Interviewer: The target is an archaeal DUF3303 domain-containing protein, and the binder is a 63-residue minibinder.

Target sequence: MLVMQAVKHPADLCPAYNEKYRAMTVEWYEKIEQLASKHGVKFLGSYSDHMAHIVFALYDTPSMDSLLKMFAEPEMSAPLAFCKGRVFPVYDHKTTLSMIKK

Starting design: SKLDFDFNEEEKKDLIKAIKQKGKEYGEDWDNLTEDLVLLGGLSLYMEYGIDFRELYEEYKAQ

This is the structural model for those sequences.
């Protein structure tokens, strides 16, 4: 199952200008792939919207159990101290096309 | 962890209902989603508002 995570921080709490939040963000980026893999989740990539202060991360998980265990790791939840986030299912364009052509 | 999954199948049914009810309070309509998608909604409630699954379950049971 493909899952997108989006996390947004207020511009005045941007990790580019805050040493504590920068350290949390660096650790998150350095640990994502390892912590995902530990729980059988594939980390496919992360993409930043610097204009909106939003970071996206894409995962392929075999189950909700694997995904939730990954997010229970302290390094995965630490940025929630200054970010708010959402997770939502996403579909590749071939899947969406197949669904709507019915 | 705040994302603890020590819910048996009966407790999980109530957790799913609790997530749907809380999501509706925040303007979401999750009534027709699969359980997996409702759990994604619950994870989003945690990431957005800091409300974990245990809190959702206990609040629901106390009604």

How do they sit together?

Designer: Every structure and outcome here comes from prediction rather than from experiment. The binder's second helix lies across target strands and helices, with Leu40, Leu43 and Met47 against a largely hydrophobic surface. Its Ser44 hydrogen-bonds to the backbone of target Val87, while Leu3, Phe5 and Phe53 rest on the target's helical side.

Interviewer: Binder Leu40 touches target Val3, Met64, Val87, Phe88 and Pro89. What about leucine 40 to aspartate?

Designer: That is predicted to be very harmful, and no reliable binding arrangement emerges. Burying a charge among nonpolar side chains is probably too costly.

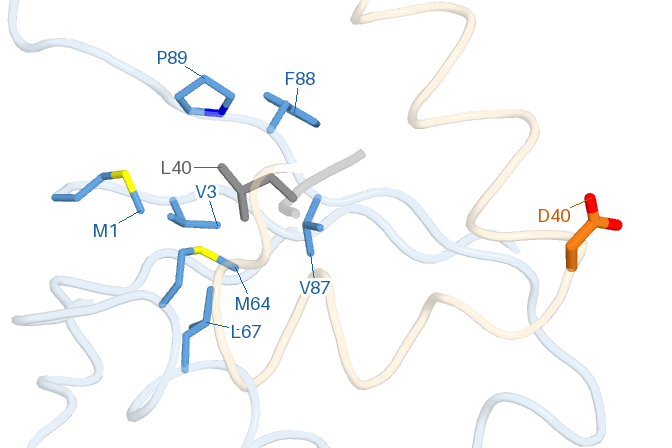
Leucine 40 to aspartate, overlaid on the earlier pose near target Val3, Met64 and Phe88, with the old side chain gray, the new orange and target residues blue. Throughout, dashed lines are the polar contacts of just the one model drawn; only those that persist from model to model count as bonds in the text.

Interviewer: And leucine 40 to isoleucine, with serine 1 to glycine and glutamate 28 to asparagine? Ser1 grazes target Ala72; Glu28 has no lasting contact.

Designer: The combination is predicted to destabilize the complex. Ile40 trades target Val3 for Met1. Its branching may fit less well, though the other substitutions could contribute.

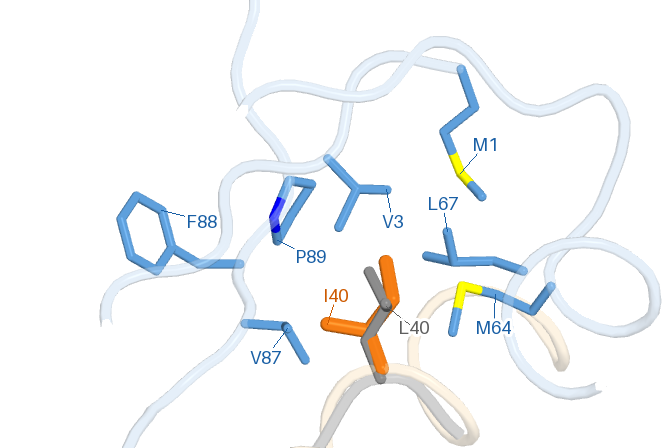
Leucine 40 to isoleucine, with target Met1, Val3 and Met64.

Interviewer: Leu37, in the second helix, rests on target Pro89. Leucine 37 to methionine?

Designer: It is predicted to be harmless, with no real gain, so Leu37 stays. Methionine keeps that contact, suggesting either nonpolar chain serves.

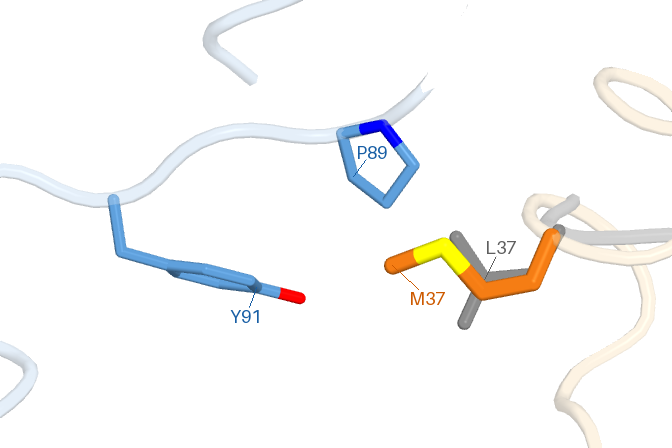
Leucine 37 to methionine, beside target Pro89 and Tyr91.

Interviewer: Met47 reaches target Phe71, Leu80 and Gly85 through Val87. What does methionine 47 to alanine do?

Designer: This is predicted to be harmful. Alanine retains only the packing and backbone hydrogen bond with target Gly85. It is probably too short to span helix and strand.

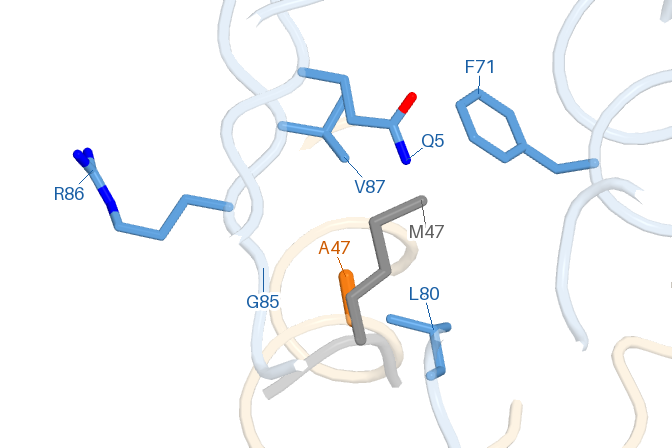
Methionine 47 to alanine, among target Phe71, Leu80 and Gly85.

Interviewer: Phe5, in the opening loop, lies against target Leu68. Phenylalanine 5 to tyrosine?

Designer: The substitution is predicted to stabilize the complex, and this becomes the working design. Tyr5 keeps target Leu68, adds packing on Asp65 and Lys69, and hydrogen-bonds to Asp65. Binder Lys12 also forms a salt bridge with that aspartate. A ring bearing a hydroxyl seems suited to this border between nonpolar and charged surface.

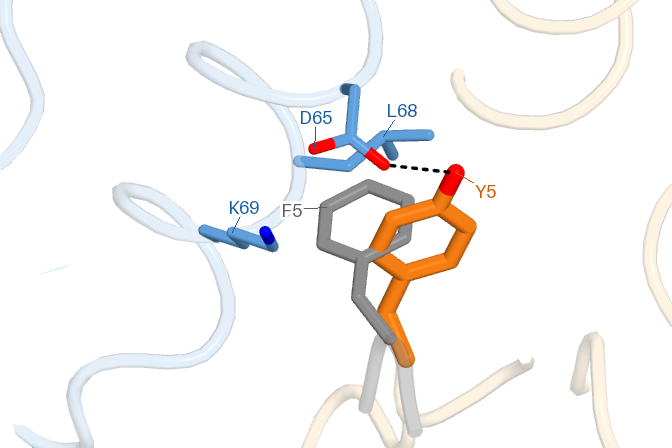
Phenylalanine 5 to tyrosine, the old binder overlaid on the new pose, with target Asp65, Leu68 and Lys69.

Interviewer: Now lysine 2 to arginine, valine 38 to alanine and serine 44 to asparagine. Of these, only Ser44 steadily meets the target, at Arg86 and Val87.

Designer: Together they are predicted to be harmless, but bring no advance and are not kept. Arg2 reaches target Pro74, and Asn44 adds packing on Val87 while keeping the hydrogen bond. Contacts lost by binder Leu37, Leu43 and Met47 may offset that.

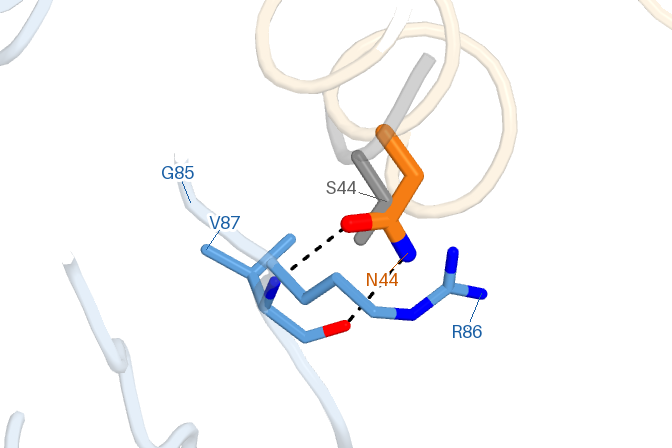
Serine 44 to asparagine, beside target Gly85, Arg86 and Val87.

Interviewer: What about leucine 37 to isoleucine with phenylalanine 53 to leucine? The old residues touch target Pro89 and Leu68, respectively.

Designer: The pair is predicted to destabilize the complex severely. Ile37 adds target Met1, but Leu53, in the third helix, only brushes Leu68, and binder Leu39 loses that residue too. Removing the ring may loosen this cluster, though neither substitution appears alone.

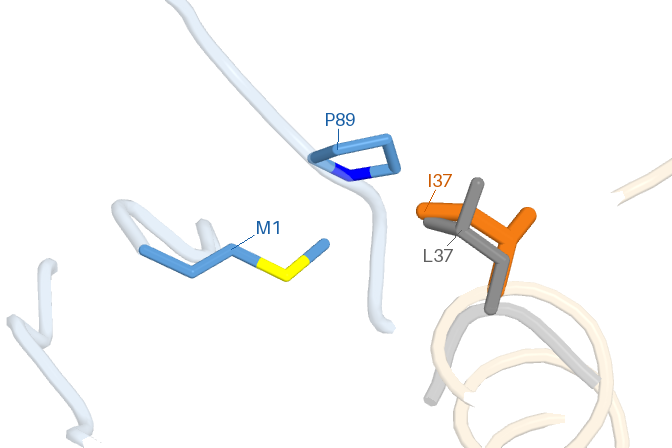
Leucine 37 to isoleucine, with target Met1 and Pro89.

Interviewer: Suppose lysine 2 to arginine and serine 44 to asparagine come with glycine 23 to alanine. Gly23, in the first helix, makes no target contact.

Designer: That design is predicted to be harmful. Asn44 holds target Arg86 and Val87, but Arg2 finds no steady partner, and binder Leu37, Leu43 and Met47 each lose a contact. Those losses may now go uncompensated.

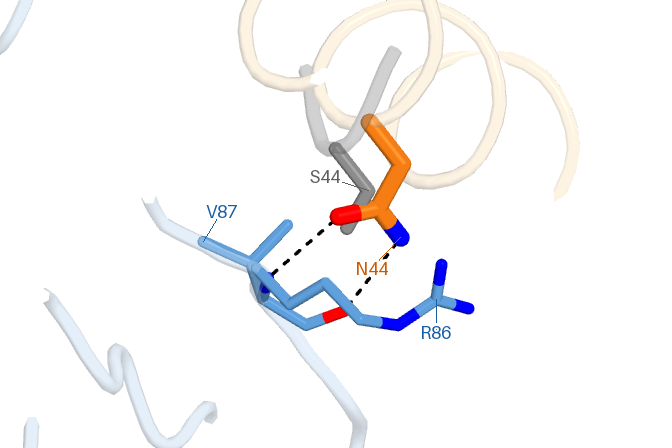
Serine 44 to asparagine, with target Arg86 and Val87.

Interviewer: And serine 44 to asparagine alone, against that same target strand?

Designer: By itself it is predicted to be highly harmful, leaving the binder without a dependable placement. Asparagine's effect apparently depends on accompanying substitutions, for reasons the contacts don't reveal.

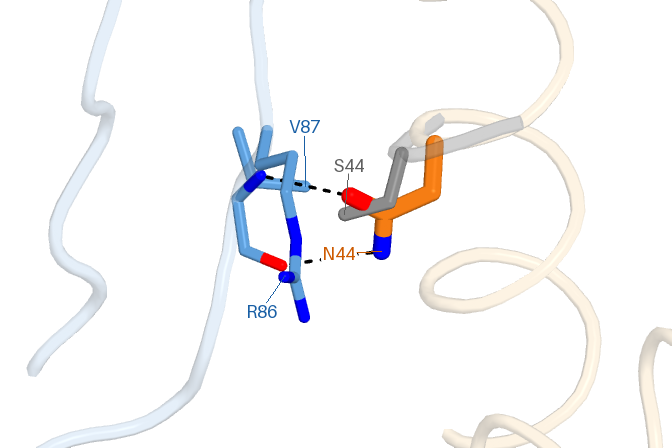
Serine 44 to asparagine, near target Arg86 and Val87.

Interviewer: How about serine 44 to aspartate, facing target Arg86, plus tyrosine 46 to phenylalanine, where the ring touches target Leu80?

Designer: These are predicted to destabilize the complex greatly. Asp44 forms a salt bridge with target Arg86 and Phe46 keeps Leu80, though binder Met47 loses Arg86. The contacts hardly explain so large a drop; a new salt bridge is no guarantee of improvement.

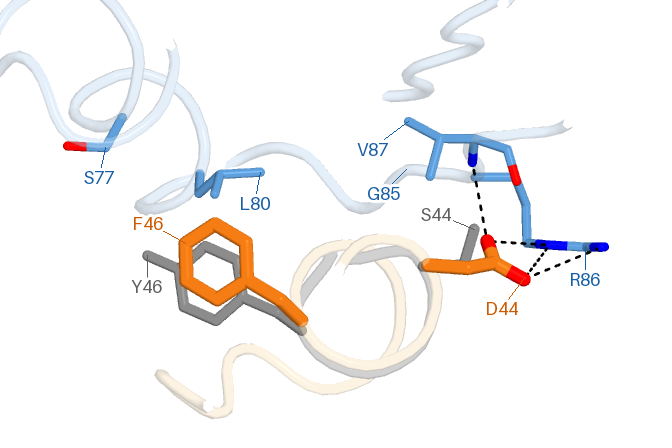
Serine 44 to aspartate and tyrosine 46 to phenylalanine, with target Leu80, Arg86 and Val87.

Interviewer: Take lysine 2 to arginine and serine 44 to asparagine with tryptophan 30 to phenylalanine. Trp30 is a loop residue without steady target contact.

Designer: This trio is predicted to be helpful, and all three enter the working design. Arg2 meets target Pro74, Asn44 holds Arg86 and Val87, and binder Glu48 gains a salt bridge with Arg86. Phe30 stays off the target. It may help indirectly through the binder's fold, but the credit belongs to the combination.

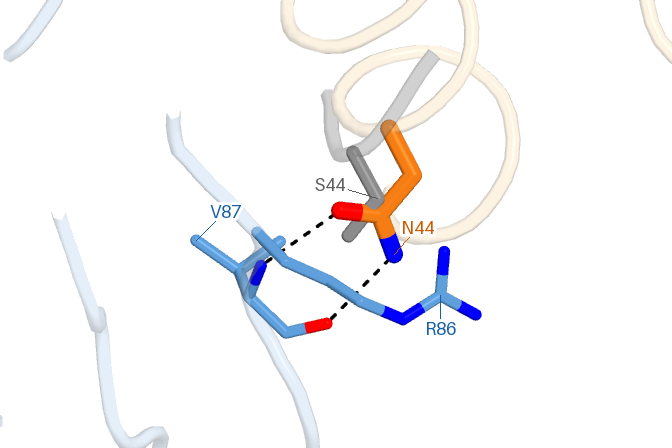
Serine 44 to asparagine, alongside target Arg86 and Val87.

Interviewer: Next, glycine 23 to alanine with leucine 56 to isoleucine, in the first and third helices. Neither residue engages the target.

Designer: The pair is predicted to stabilize the complex and joins the working design. The new side chains make no target contact either, although binder Met47 picks up target Val87. Alanine favors helices more than glycine does, which might firm up the fold, but Ile56 could matter too.

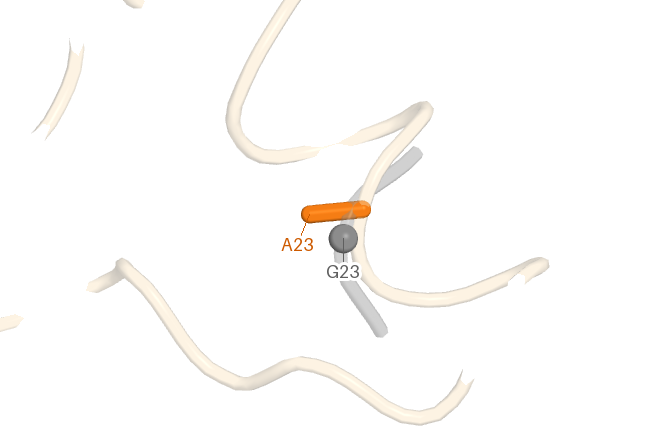
Glycine 23 to alanine, with no target residue close enough to draw.

Interviewer: Threonine 34 to asparagine, valine 38 to alanine and phenylalanine 53 to proline? Only Phe53 contacts the target, at Leu68.

Designer: They are predicted to be harmful. None of the new residues holds the target. Losing the ring on target Leu68 is a plausible cause, though not an isolated one.

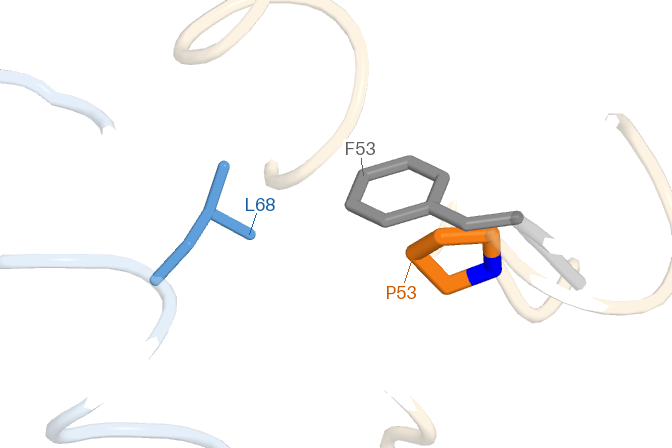
Phenylalanine 53 to proline, beside target Leu68.

Interviewer: Consider arginine 2 to tryptophan, leucine 43 to phenylalanine and tyrosine 46 to proline. On the target, Arg2 touches Pro74; Leu43 touches Leu68, Phe71 and Val87; and Tyr46 touches Leu80.

Designer: That set is predicted to destabilize the complex badly, with no convincing pose. Proline may disrupt the binding helix, and phenylalanine may crowd the center, but their effects can't be separated.

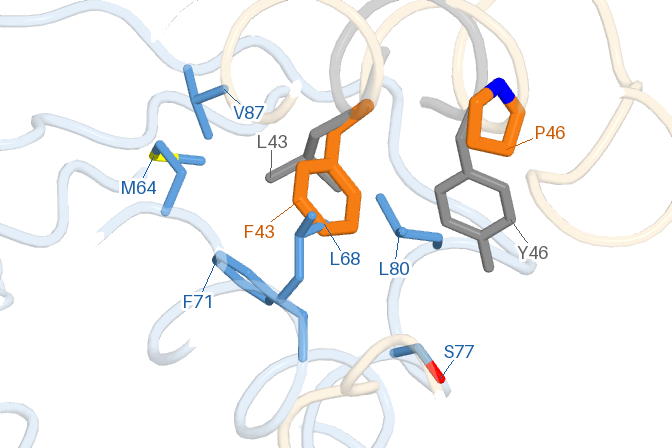
Leucine 43 to phenylalanine and tyrosine 46 to proline, overlaid on the earlier pose near target Leu68, Phe71 and Leu80.

Interviewer: What about tyrosine 5 to arginine, asparagine 44 to aspartate and phenylalanine 53 to tyrosine? Their present target partners are Asp65, Leu68 and Lys69; Arg86 and Val87; and Leu68, respectively.

Designer: The result is predicted to be very harmful, and the binder's placement becomes uncertain. Both rings on target Leu68 change while a charge arrives at the strand, so several footholds may weaken together.

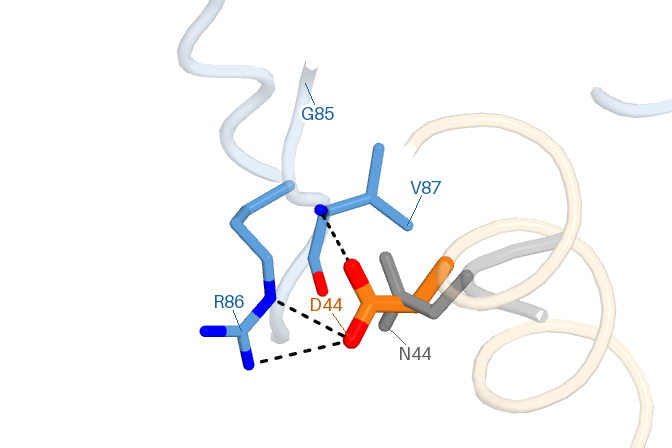
Asparagine 44 to aspartate, with target Gly85, Arg86 and Val87.

Interviewer: Asn32 sits in a binder loop, with no regular target partner. Asparagine 32 to aspartate?

Designer: It is predicted to destabilize the complex. Asp32 makes no contact, yet binder Arg2 and Lys12 lose their packing on target Pro74 and Asp65. Any effect of the added charge is presumably indirect.

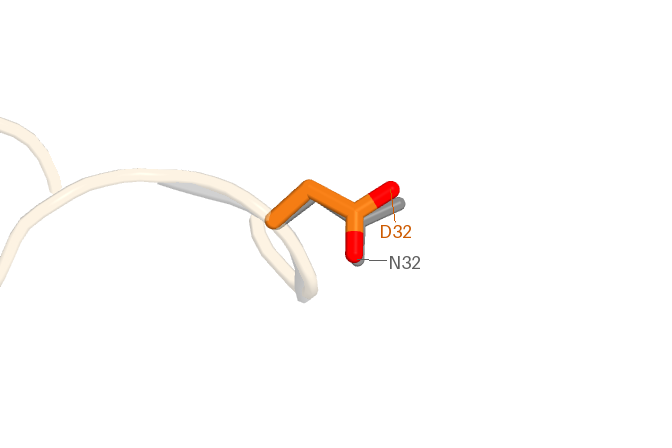
Asparagine 32 to aspartate, with no target residue near enough to show.

Interviewer: And aspartate 52 to asparagine, another loop position that doesn't engage the target?

Designer: This is predicted to be strongly harmful. Asn52 stays off the target, and the same two contacts disappear, which hardly accounts for the size. Aspartate just before the third helix may steady its start, as negative charges often do.

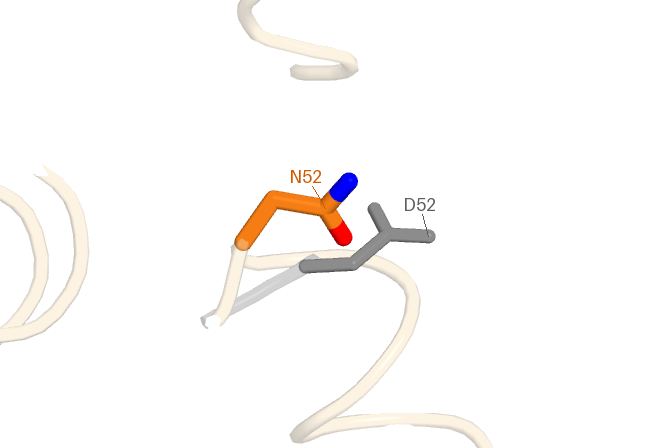
Aspartate 52 to asparagine, with no target residue within drawing range.

Interviewer: Back at Leu40, in its patch around target Val3, Met64 and Phe88, what about leucine 40 to methionine?

Designer: Methionine is predicted to be harmless, without improving matters, so leucine remains. It keeps the same target partners, probably because its flexible nonpolar chain fills similar space.

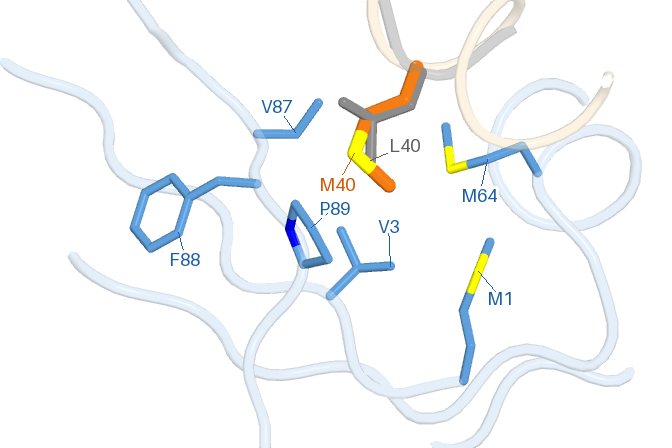
Leucine 40 to methionine, among target Val3, Met64, Phe88 and Pro89.

Interviewer: Which design comes out best overall?

Designer: The one carrying Arg2, Tyr5, Ala23, Phe30, Asn44 and Ile56. It is predicted to form a far more stable complex than the start, with a confidently modelled interface.

Final design: SRLDYDFNEEEKKDLIKAIKQKAKEYGEDFDNLTEDLVLLGGLNLYMEYGIDFREIYEEYKAQ

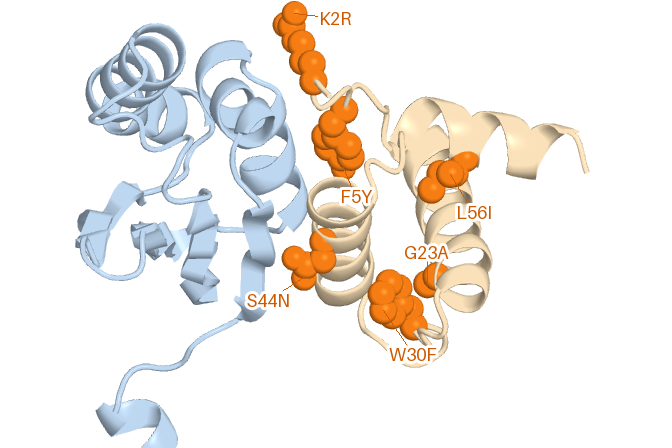
The final complex, with the target pale blue, the binder pale orange and side chains that differ from the start as orange spheres.

Interviewer: So what does this target want from a binder?

Designer: The predictions favor a helix presenting a nonpolar face: leucine or methionine at binder position 40, leucine at 43, and a long side chain such as methionine at 47. These cover target Met64, Phe71, Leu80 and Val87 through Pro89. Position 37 accepts leucine or methionine.

Around that core, they favor binder Tyr5, which both packs and hydrogen-bonds at target Asp65, with binder Lys12 supplying a positive charge. Every design replacing binder Phe53 or Tyr46 fares worse, always alongside other substitutions, so keeping those rings on target Leu68 and Leu80 is prudent. Binder position 44 should hydrogen-bond to the target's Val87 backbone, using serine or, only in suitable company, asparagine.

They disfavor aspartate at binder position 40, alanine at 47 and, less certainly, aspartate at 44 or proline within the binding helix. Even away from the interface, they favor leaving binder Asn32 and Asp52 unchanged.